Substitutions in a nanobody designed against Bacteroidota thioredoxin

Target, thioredoxin from Bacteroidota (possibly a single domain of the protein): MSQKFQELINSERPVLIDFFATWCQPCKVQSSVLTSVKENVGEKARIVKIDVDQFPAIAAEYGVRGVPTLAIFKNGQLLWKESGVHDVNTLTNLLNQHA

Starting nanobody: QVQLVESGGGLVQPGGSLRLSCAASGFTFSKYAMNWVRQPPGKGLEWVSGISTDGDFTTYADSVEGRFTIIRDNDKKMVYLQMTSLKTEDTAVYYCAKDTDSYSDFGLGFSRGGSEGQGTQVTVSS

Predicted complex (target, then binder):
């Protein structure tokens, strides 16, 4: 699984990782925002969700201490990481900036 | 109405091969990651494999890695599971599952909230 994660983030397109948990209510708000973000960016970016309870090693590797936490990777490199709920314009602009 | 119809199961000997199919309808198939899950006799659901919306990224449970291949055809709205080197512990009802969200191209994490079909029985016995 760690090797498959590395393959995913080693993408020429920016990859937005949504670190979430099923018990996390703010994560549901973030999911609604991400629906609009995906409509805005289309195939220019990938959005991947990771359940931190099922994949705690990946979350720990990238210093994810709470949910939701979003991270953007491109070509295997971490470009941006922030915890909390972020809005449509912020995420859309970040993904377009790195597309 | 979301519908997932699995087929292709059967009785095979250990070491044999099967190809499972899942026909999808009632939703925008290309917007959802798809998974195979299975239920061995007397046990709960076990995640088997997942495939991204575009088919470019695939993942497998450790127990099937190297033996099973997940494929999708977005034009035909089909998901397949090519199984080889089958073992008796692969005996289960296999289900195709739609991911619960359309914003993600792929999800790492088993979700029971997605839609599942009626399943197809795979029995591996000598």
């Amino acid at each position: 699984m760690s090797q498959k994660f590395q393959e995913l983030i080693n993408s020429e397109r920016p990859v937005l990782i949504d670190f979430f948990a099923t018990w996390c209510q703010p994560c549901k708000v973030q999911s609604s925002v991400l629906t609009s973000v995906k409509e805005n960016v289309g195939e220019k970016a990938r959005i991947v969700k990771i359940d931190v309870d099922q994949f705690p090693a990946i979350a720990a590797e990238y210093g994810v201490r709470g949910v939701p936490t979003l991270a953007i990777f491109k070509n295997g490199q971490l470009l941006w990481k922030e915890s909390g709920v972020h809005d449509v314009n912020t995420l859309t602009n970040l993904l377009n900036q790195h597309a | 109405q979301v519908q997932l119809v699995e087929s292709g199961g059967g009785l095979v000997q250990p070491g044999g091969s099967l190809r499972l199919s899942c026909a999808a309808s009632g939703f925008t198939f290309s917007k959802y990651a798809m998974n195979w899950v299975r239920q061995p006799p007397g046990k709960g659901l076990e995640w088997v494999s997942g495939i991204s919306t575009d088919g470019d990224f695939t993942t497998y449970a450790d127990s099937v890695e190297g033996r099973f291949t997940i494929i999708r055809d977005n034009d035909k709205k089909m998901v397949y599971l090519q199984m080889t080197s089958l073992k008796t512990e692969d005996t289960a009802v296999y289900y195709c599952a739609k991911d619960t969200d359309s914003y993600s191209d792929f999800g790492l994490g088993f979700s029971r909230g997605g839609s599942e079909g009626q399943g197809t029985q795979v029995t591996v016995s000598s």

The site centres on the target strand running from R46 to D51, flanked by helical residues K4 and L8 on one side and S31, L34, T35 and K38 on the other. In the starting model, binder D105, F106 and L108 form backbone hydrogen bonds with this strand, while binder aspartates form salt bridges with target K38, R46 and K49. Numbering is sequential along each chain and follows no antibody scheme.

All structures and binding changes described here are computed, and none is measured. Each mutant is made from the running best, initially the starting nanobody, and compared with it; its substitutions are carried forward only if it takes over that role.

L108E is predicted to destabilize the complex. The leucine rests against target I50 and F55 and makes backbone hydrogen bonds with K49 and D51, whereas the glutamate only grazes target F20 and K49. Binder F106 and F110 also lose their backbone hydrogen bonds to the target. A charge probably suits this hydrophobic patch poorly enough to unsettle the surrounding loop.

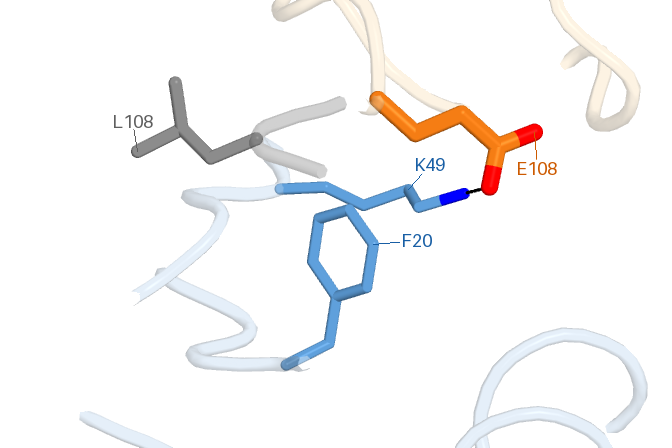
L108E beside target F20 and K49, with the old binder laid onto the new pose, the old side chain in gray, the new one in orange and target residues in blue. These views use one predicted model apiece and draw its polar contacts as dashes; some don't hold up in repeat predictions, and the text doesn't count them.

The Y103E mutant is also predicted to form a less stable complex. The tyrosine hydrogen-bonds to target D18 and S31 and lies against S31, L34, T35 and I47. The glutamate cannot be placed reliably, but losing the ring and bringing a negative charge toward target D18 are both plausible costs.

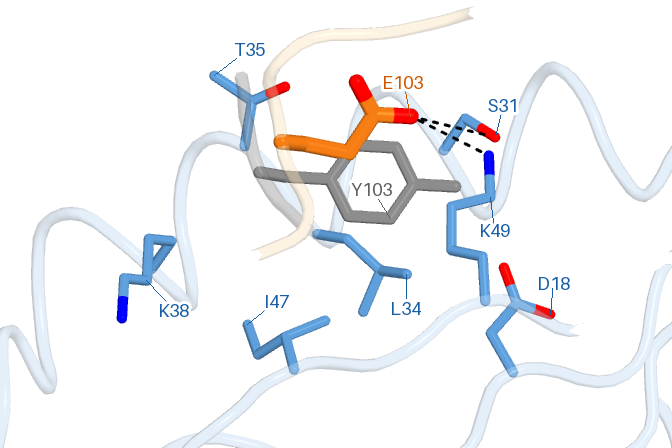
Y103E with target D18, S31, L34, T35 and I47.

Substituting glycine for binder F57 (F57G) is predicted to destabilize the complex. The phenyl ring covers target K4, E7 and L8, while glycine makes no lasting contact, and the adjacent binder D56 loses its salt bridge to target R46. This helical surface appears to need a side chain to cover it.

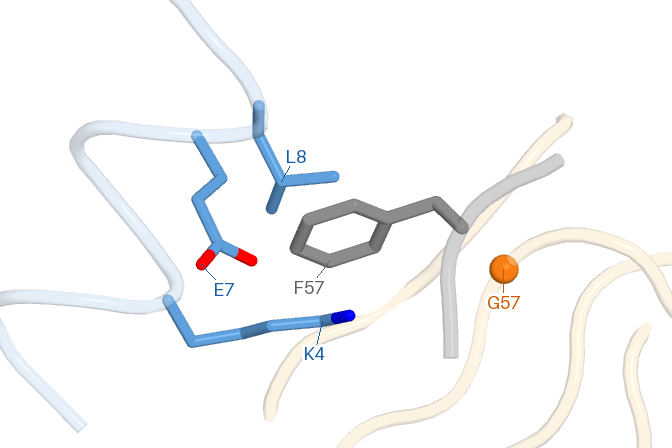
F57G with target K4, E7 and L8.

Y103W is predicted to stabilize the complex, and this mutant becomes the running best. Tryptophan gives up the hydrogen bond to target D18 but bonds to both the side chain and backbone of S31. It retains the tyrosine's packing partners and adds target D18, K38 and K49, so the gain may come from the larger ring covering more surface.

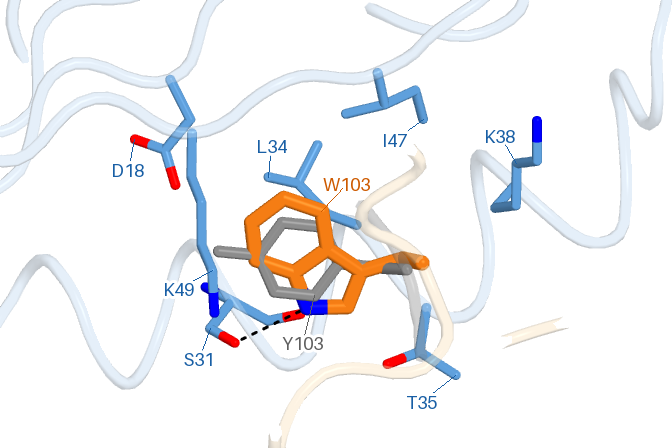
Y103W among target D18, S31, L34, T35, K38, I47 and K49.

Together, D54E and D56R are predicted to destabilize the complex strongly. In the running best, both aspartates form salt bridges with target R46, and binder D54 also reaches target R13. Neither new residue has a dependable modelled position. An arginine facing these positive charges could be repelled, although its effect cannot be separated from that of lengthening residue 54.

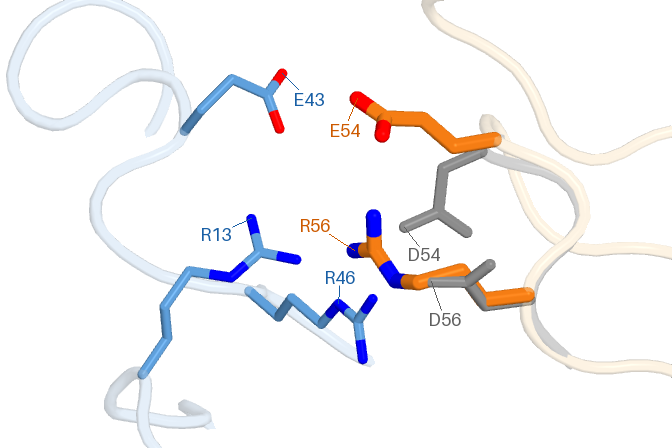
D54E and D56R near target R13, E43 and R46, with the mutant laid onto the earlier design's pose.

For L108V, the prediction is a large destabilization. Valine still touches target I50 and F55 and adds M1, but of the leucine's two backbone pairings it keeps K49 and loses D51. Elsewhere, binder W47 gains contact with target F55, and binder D54 loses its salt bridge to target R46. Hydrophobicity alone seems insufficient here; length and branching may matter too.

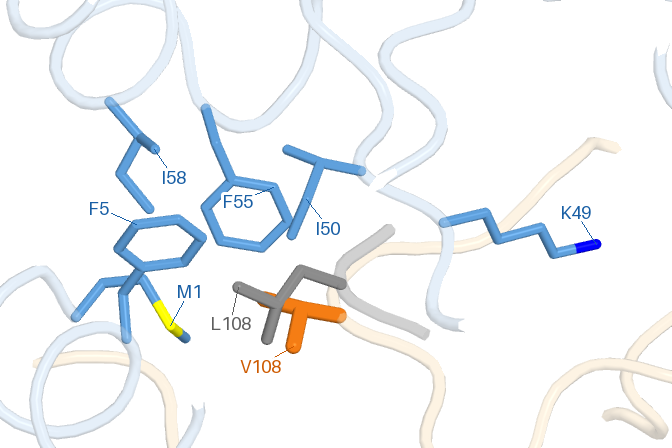
L108V with target M1, K49, I50 and F55.

The double mutant D101Q/L108W is predicted to be far less stable in complex with the target. Glutamine keeps a hydrogen bond to target S31 but loses the salt bridge to K49. Tryptophan preserves the leucine's contacts and adds target M1, K4, F5, L8 and V48, yet binder D54 and D56 both lose their salt bridges to target R46. The lost charge pairs may outweigh the added packing, though neither substitution is tested alone.

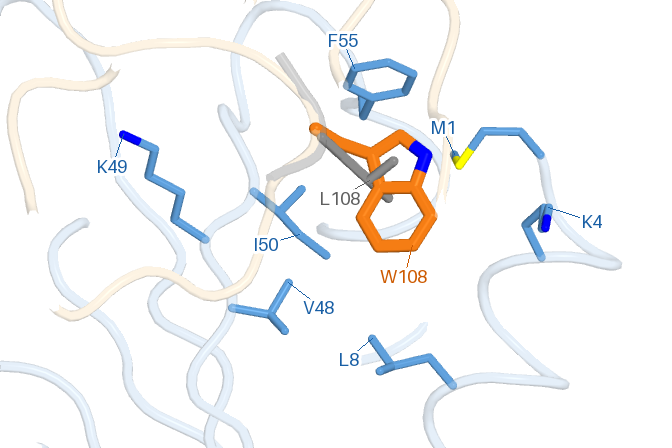
L108W with target M1, K4, L8, V48, K49, I50 and F55.

G107Y is predicted to stabilize the complex and is carried forward. Where glycine scarcely reaches target K49, tyrosine lies against both F20 and K49, plausibly filling vacant space beside an aromatic ring and the lysine's hydrocarbon stem. Binder T100 gains a hydrogen bond to target K49, and binder W47 and F106 gain packing, while binder T59 loses contact with target M1.

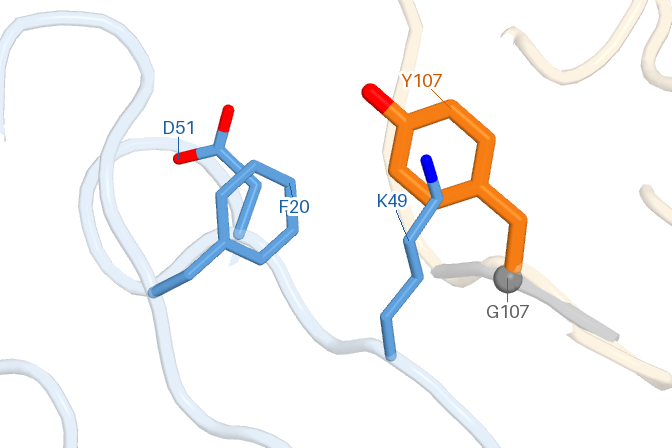
G107Y with target F20, K49 and D51.

With T100K, the model predicts a destabilized complex. The threonine's hydrogen bond to target K49 gives way to a glancing contact. Lysine cannot accept that bond, and its positive charge is probably unwelcome beside another lysine.

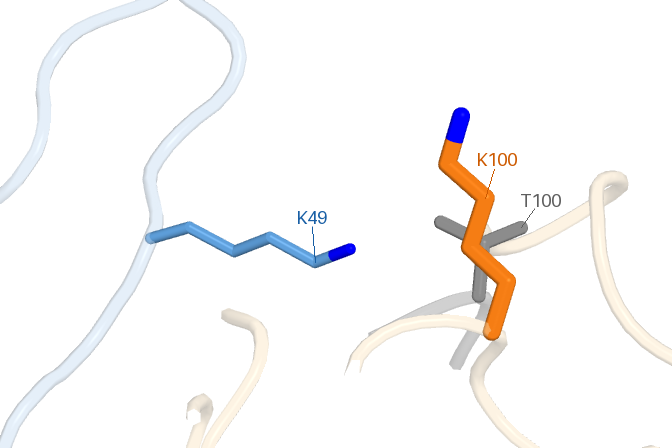
T100K beside target K49.

Combining F57I with F106L is predicted to stabilize the complex, and both enter the running best. Isoleucine stays on target L8 and trades contact with E7 for R46. Leucine keeps the phenylalanine's packing against target V48 and its backbone bond with K49, while binder F110 loses a backbone hydrogen bond to target Q54. The aliphatic side chains may fit better, but the contacts neither explain the gain clearly nor assign it to one substitution.

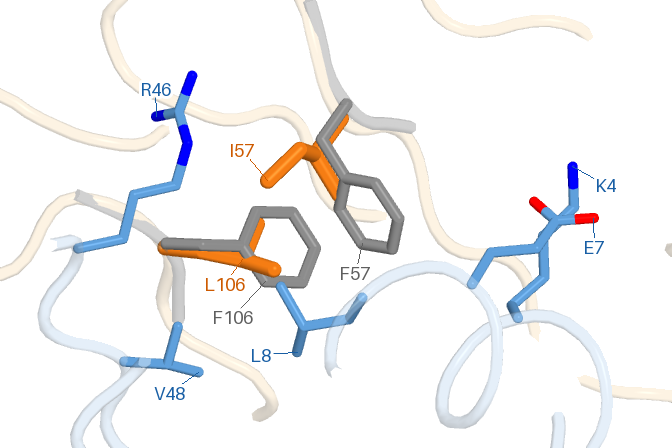
F57I and F106L with target K4, E7, L8, R46 and V48.

F110R is predicted to destabilize the complex greatly. The phenylalanine's packing against target Q54 is replaced by a hydrogen bond to the same residue, and binder T59 gains contact with target K4. These changes do not account for so large a penalty, which might reflect the loss of the ring or the added charge.

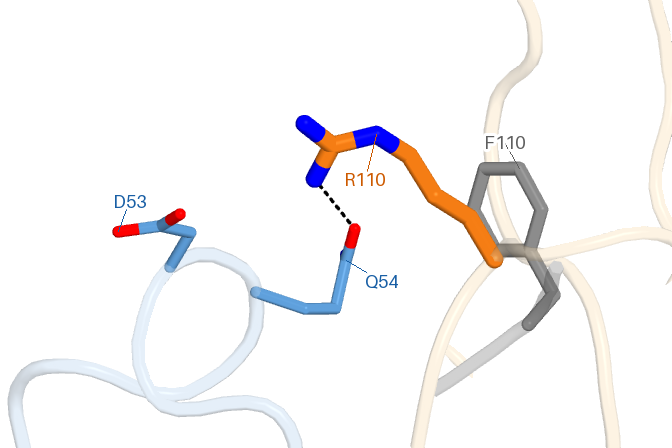
F110R with target D53 and Q54.

A large destabilization is likewise predicted for G109N. The glycine only brushes target D51, Q54 and F55, and the asparagine's placement is uncertain. The loop may need glycine's small size or backbone freedom here, even though it offers little direct contact.

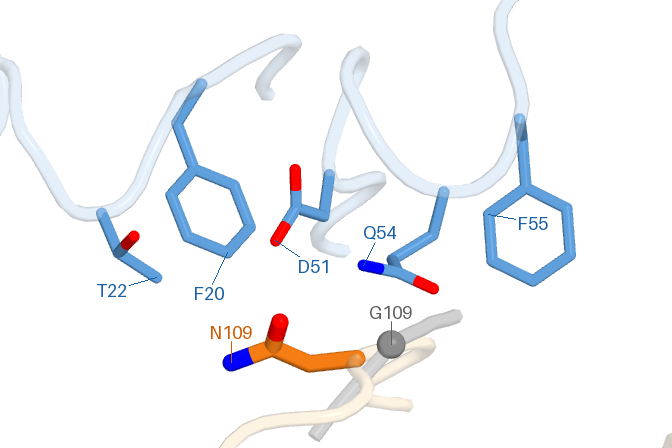
G109N with target F20, T22, D51, Q54 and F55.

Y107S is predicted to make the complex much less stable. Serine remains against target K49 but no longer reaches F20. This supports the inference that covering target F20 is part of what the tyrosine contributes.

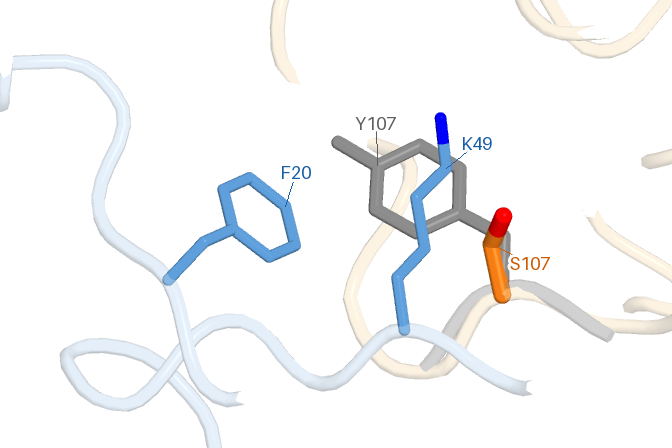
Y107S with target F20 and K49.

The D99S substitution is predicted to destabilize the complex. The salt bridge to target K49 disappears, and serine finds no consistent partner. Binder T100 and D101 also lose hydrogen bonds to target K49 and S31, respectively, while binder W103 loses contact with target D18 and gains a hydrogen bond to T35. The aspartate may therefore help organize its neighbours as well as supply a charge.

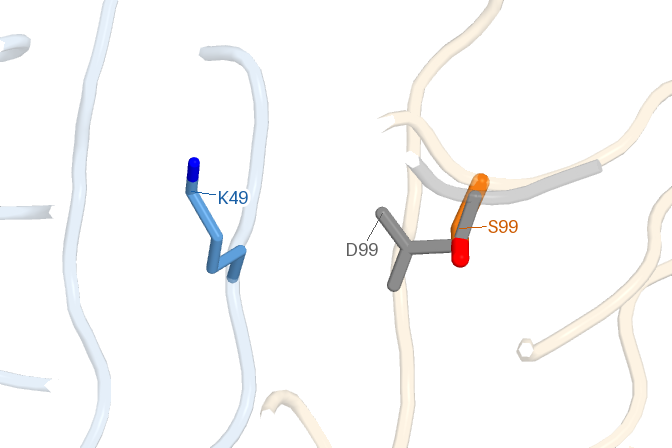
D99S beside target K49.

F110Y leaves the predicted stability essentially unchanged, so the running best keeps phenylalanine. Tyrosine preserves the packing against target Q54 and adds a backbone hydrogen bond to it. Set beside F110R, this suggests that an aromatic ring matters more here than an extra hydrogen bond.

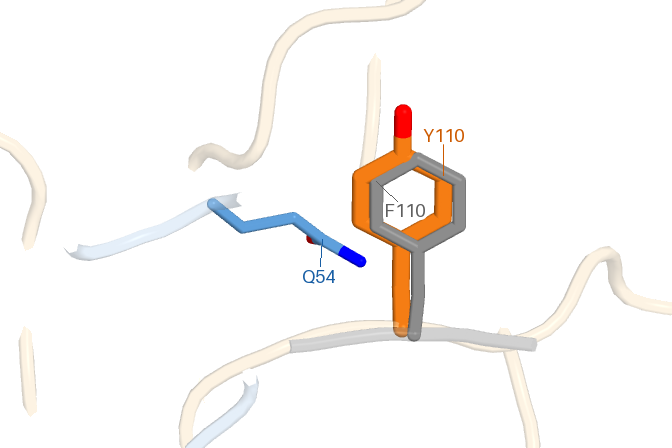
F110Y beside target Q54.

Introducing D54W and L108D together is predicted to destabilize the complex severely. The original aspartate pairs with target R46, and the leucine covers target I50 and F55; neither replacement can be positioned with confidence. Removing an acid from a basic patch and adding one to a hydrophobic patch could both be costly, but their shares are unknown.

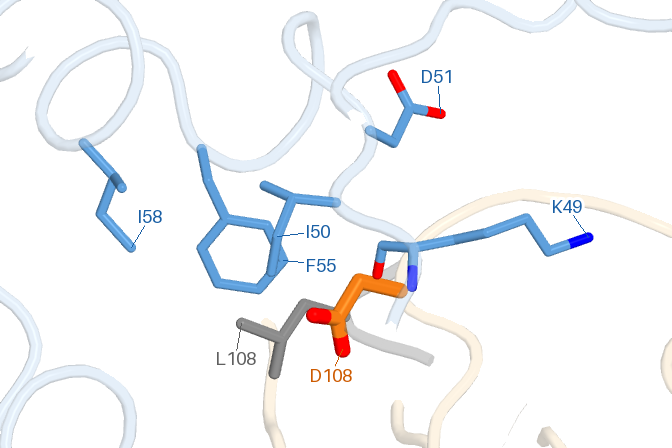
L108D with target K49, I50, D51, F55 and I58.

The D99F/L106V mutant also gives a large predicted destabilization. In the running best, binder D99 forms a salt bridge with target K49, while binder L106 contacts target V48 and bonds to the K49 backbone. The model leaves both new residues unresolved. Phenylalanine cannot maintain the salt bridge, a likely cost given D99S, but the shorter valine may contribute as well.

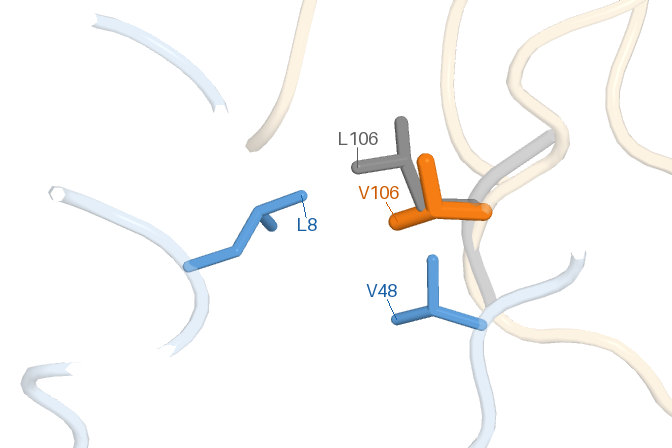
L106V with target L8 and V48.

Y107T is predicted to destabilize the complex. Threonine touches target F20 and K49, as tyrosine does, although binder F110 loses its packing against target Q54. The penalty is smaller than for serine, consistent with threonine preserving some of the coverage that the ring provides.

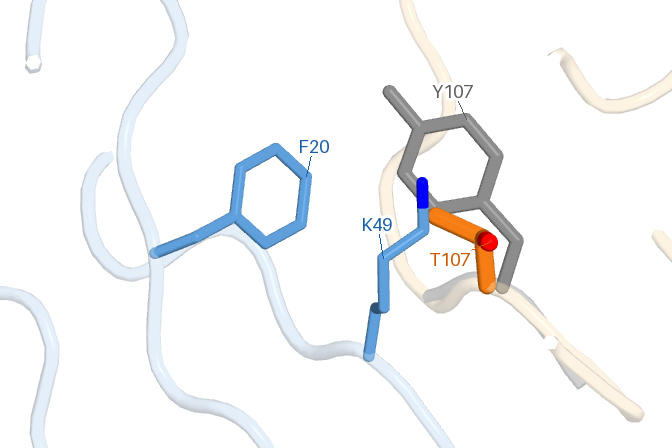
Y107T with target F20 and K49.

W103Y and G113D are jointly predicted to stabilize the complex, and the mutant becomes the running best. The restored tyrosine regains its hydrogen bond to target D18 but gives up packing against D18 and K38 and the bond to the S31 backbone. Binder D101 loses its hydrogen bond to target S31, and residue 113 has no persistent target contact before or after. Because tryptophan is favored in the earlier single mutant, the gain could reflect either the changed background or an indirect effect of G113D; the contacts do not settle this.

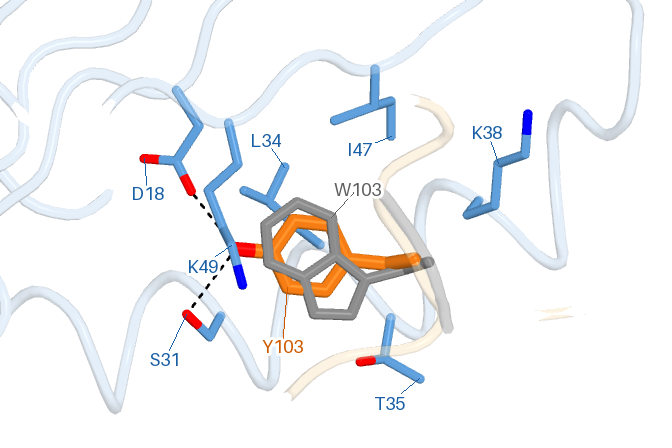
W103Y among target D18, S31, L34, T35, K38, I47 and K49.

The overall best design carries F57I, F106L, G107Y and G113D, with position 103 back at its starting tyrosine. Its interface is modelled with confidence, and its complex is predicted to be far more stable than the starting one.

Final nanobody: QVQLVESGGGLVQPGGSLRLSCAASGFTFSKYAMNWVRQPPGKGLEWVSGISTDGDITTYADSVEGRFTIIRDNDKKMVYLQMTSLKTEDTAVYYCAKDTDSYSDLYLGFSRDGSEGQGTQVTVSS

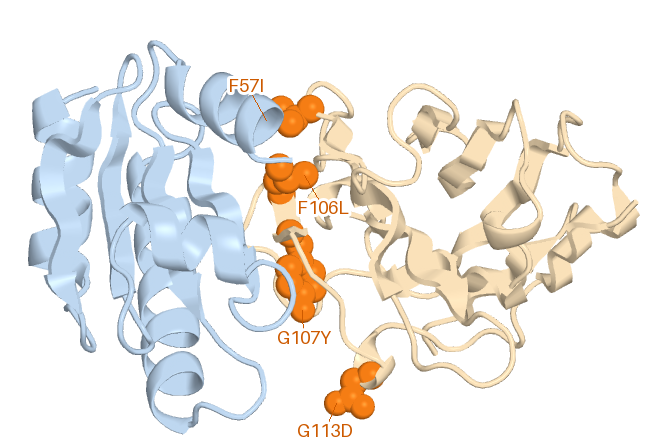
The final complex, with the target in pale blue, the binder in pale orange and side chains that differ from the start as orange spheres.

Against this target, the predictions favor a binder whose residues 105, 106 and 108 pair through the backbone with target I47, K49 and D51, supported by well-fitted side chains. Leucine is the best residue tried at binder 108, over target I50 and F55, and tyrosine the best at 107, over target F20 and K49. The favored binder also has glycine at 109, phenylalanine or tyrosine at 110, and tyrosine or tryptophan at 103, where a ring can both pack and hydrogen-bond. Hydrophobic residues at binder 57 and 106 cover target L8 and V48, with isoleucine and leucine favored as a pair.

Around this core, the predictions favor keeping binder aspartates opposite the target's positive charges: 54 and 56 at R46, and 99 and 101 at K49, assisted by binder T100. Binder D105 pairs with target K38, though it is never varied. The changes to avoid are positive charges near target R46 or K49, arginine at binder 110, asparagine at 109, small side chains at 57 or 107, acids at 103 or 108, and valine in place of leucine at 108.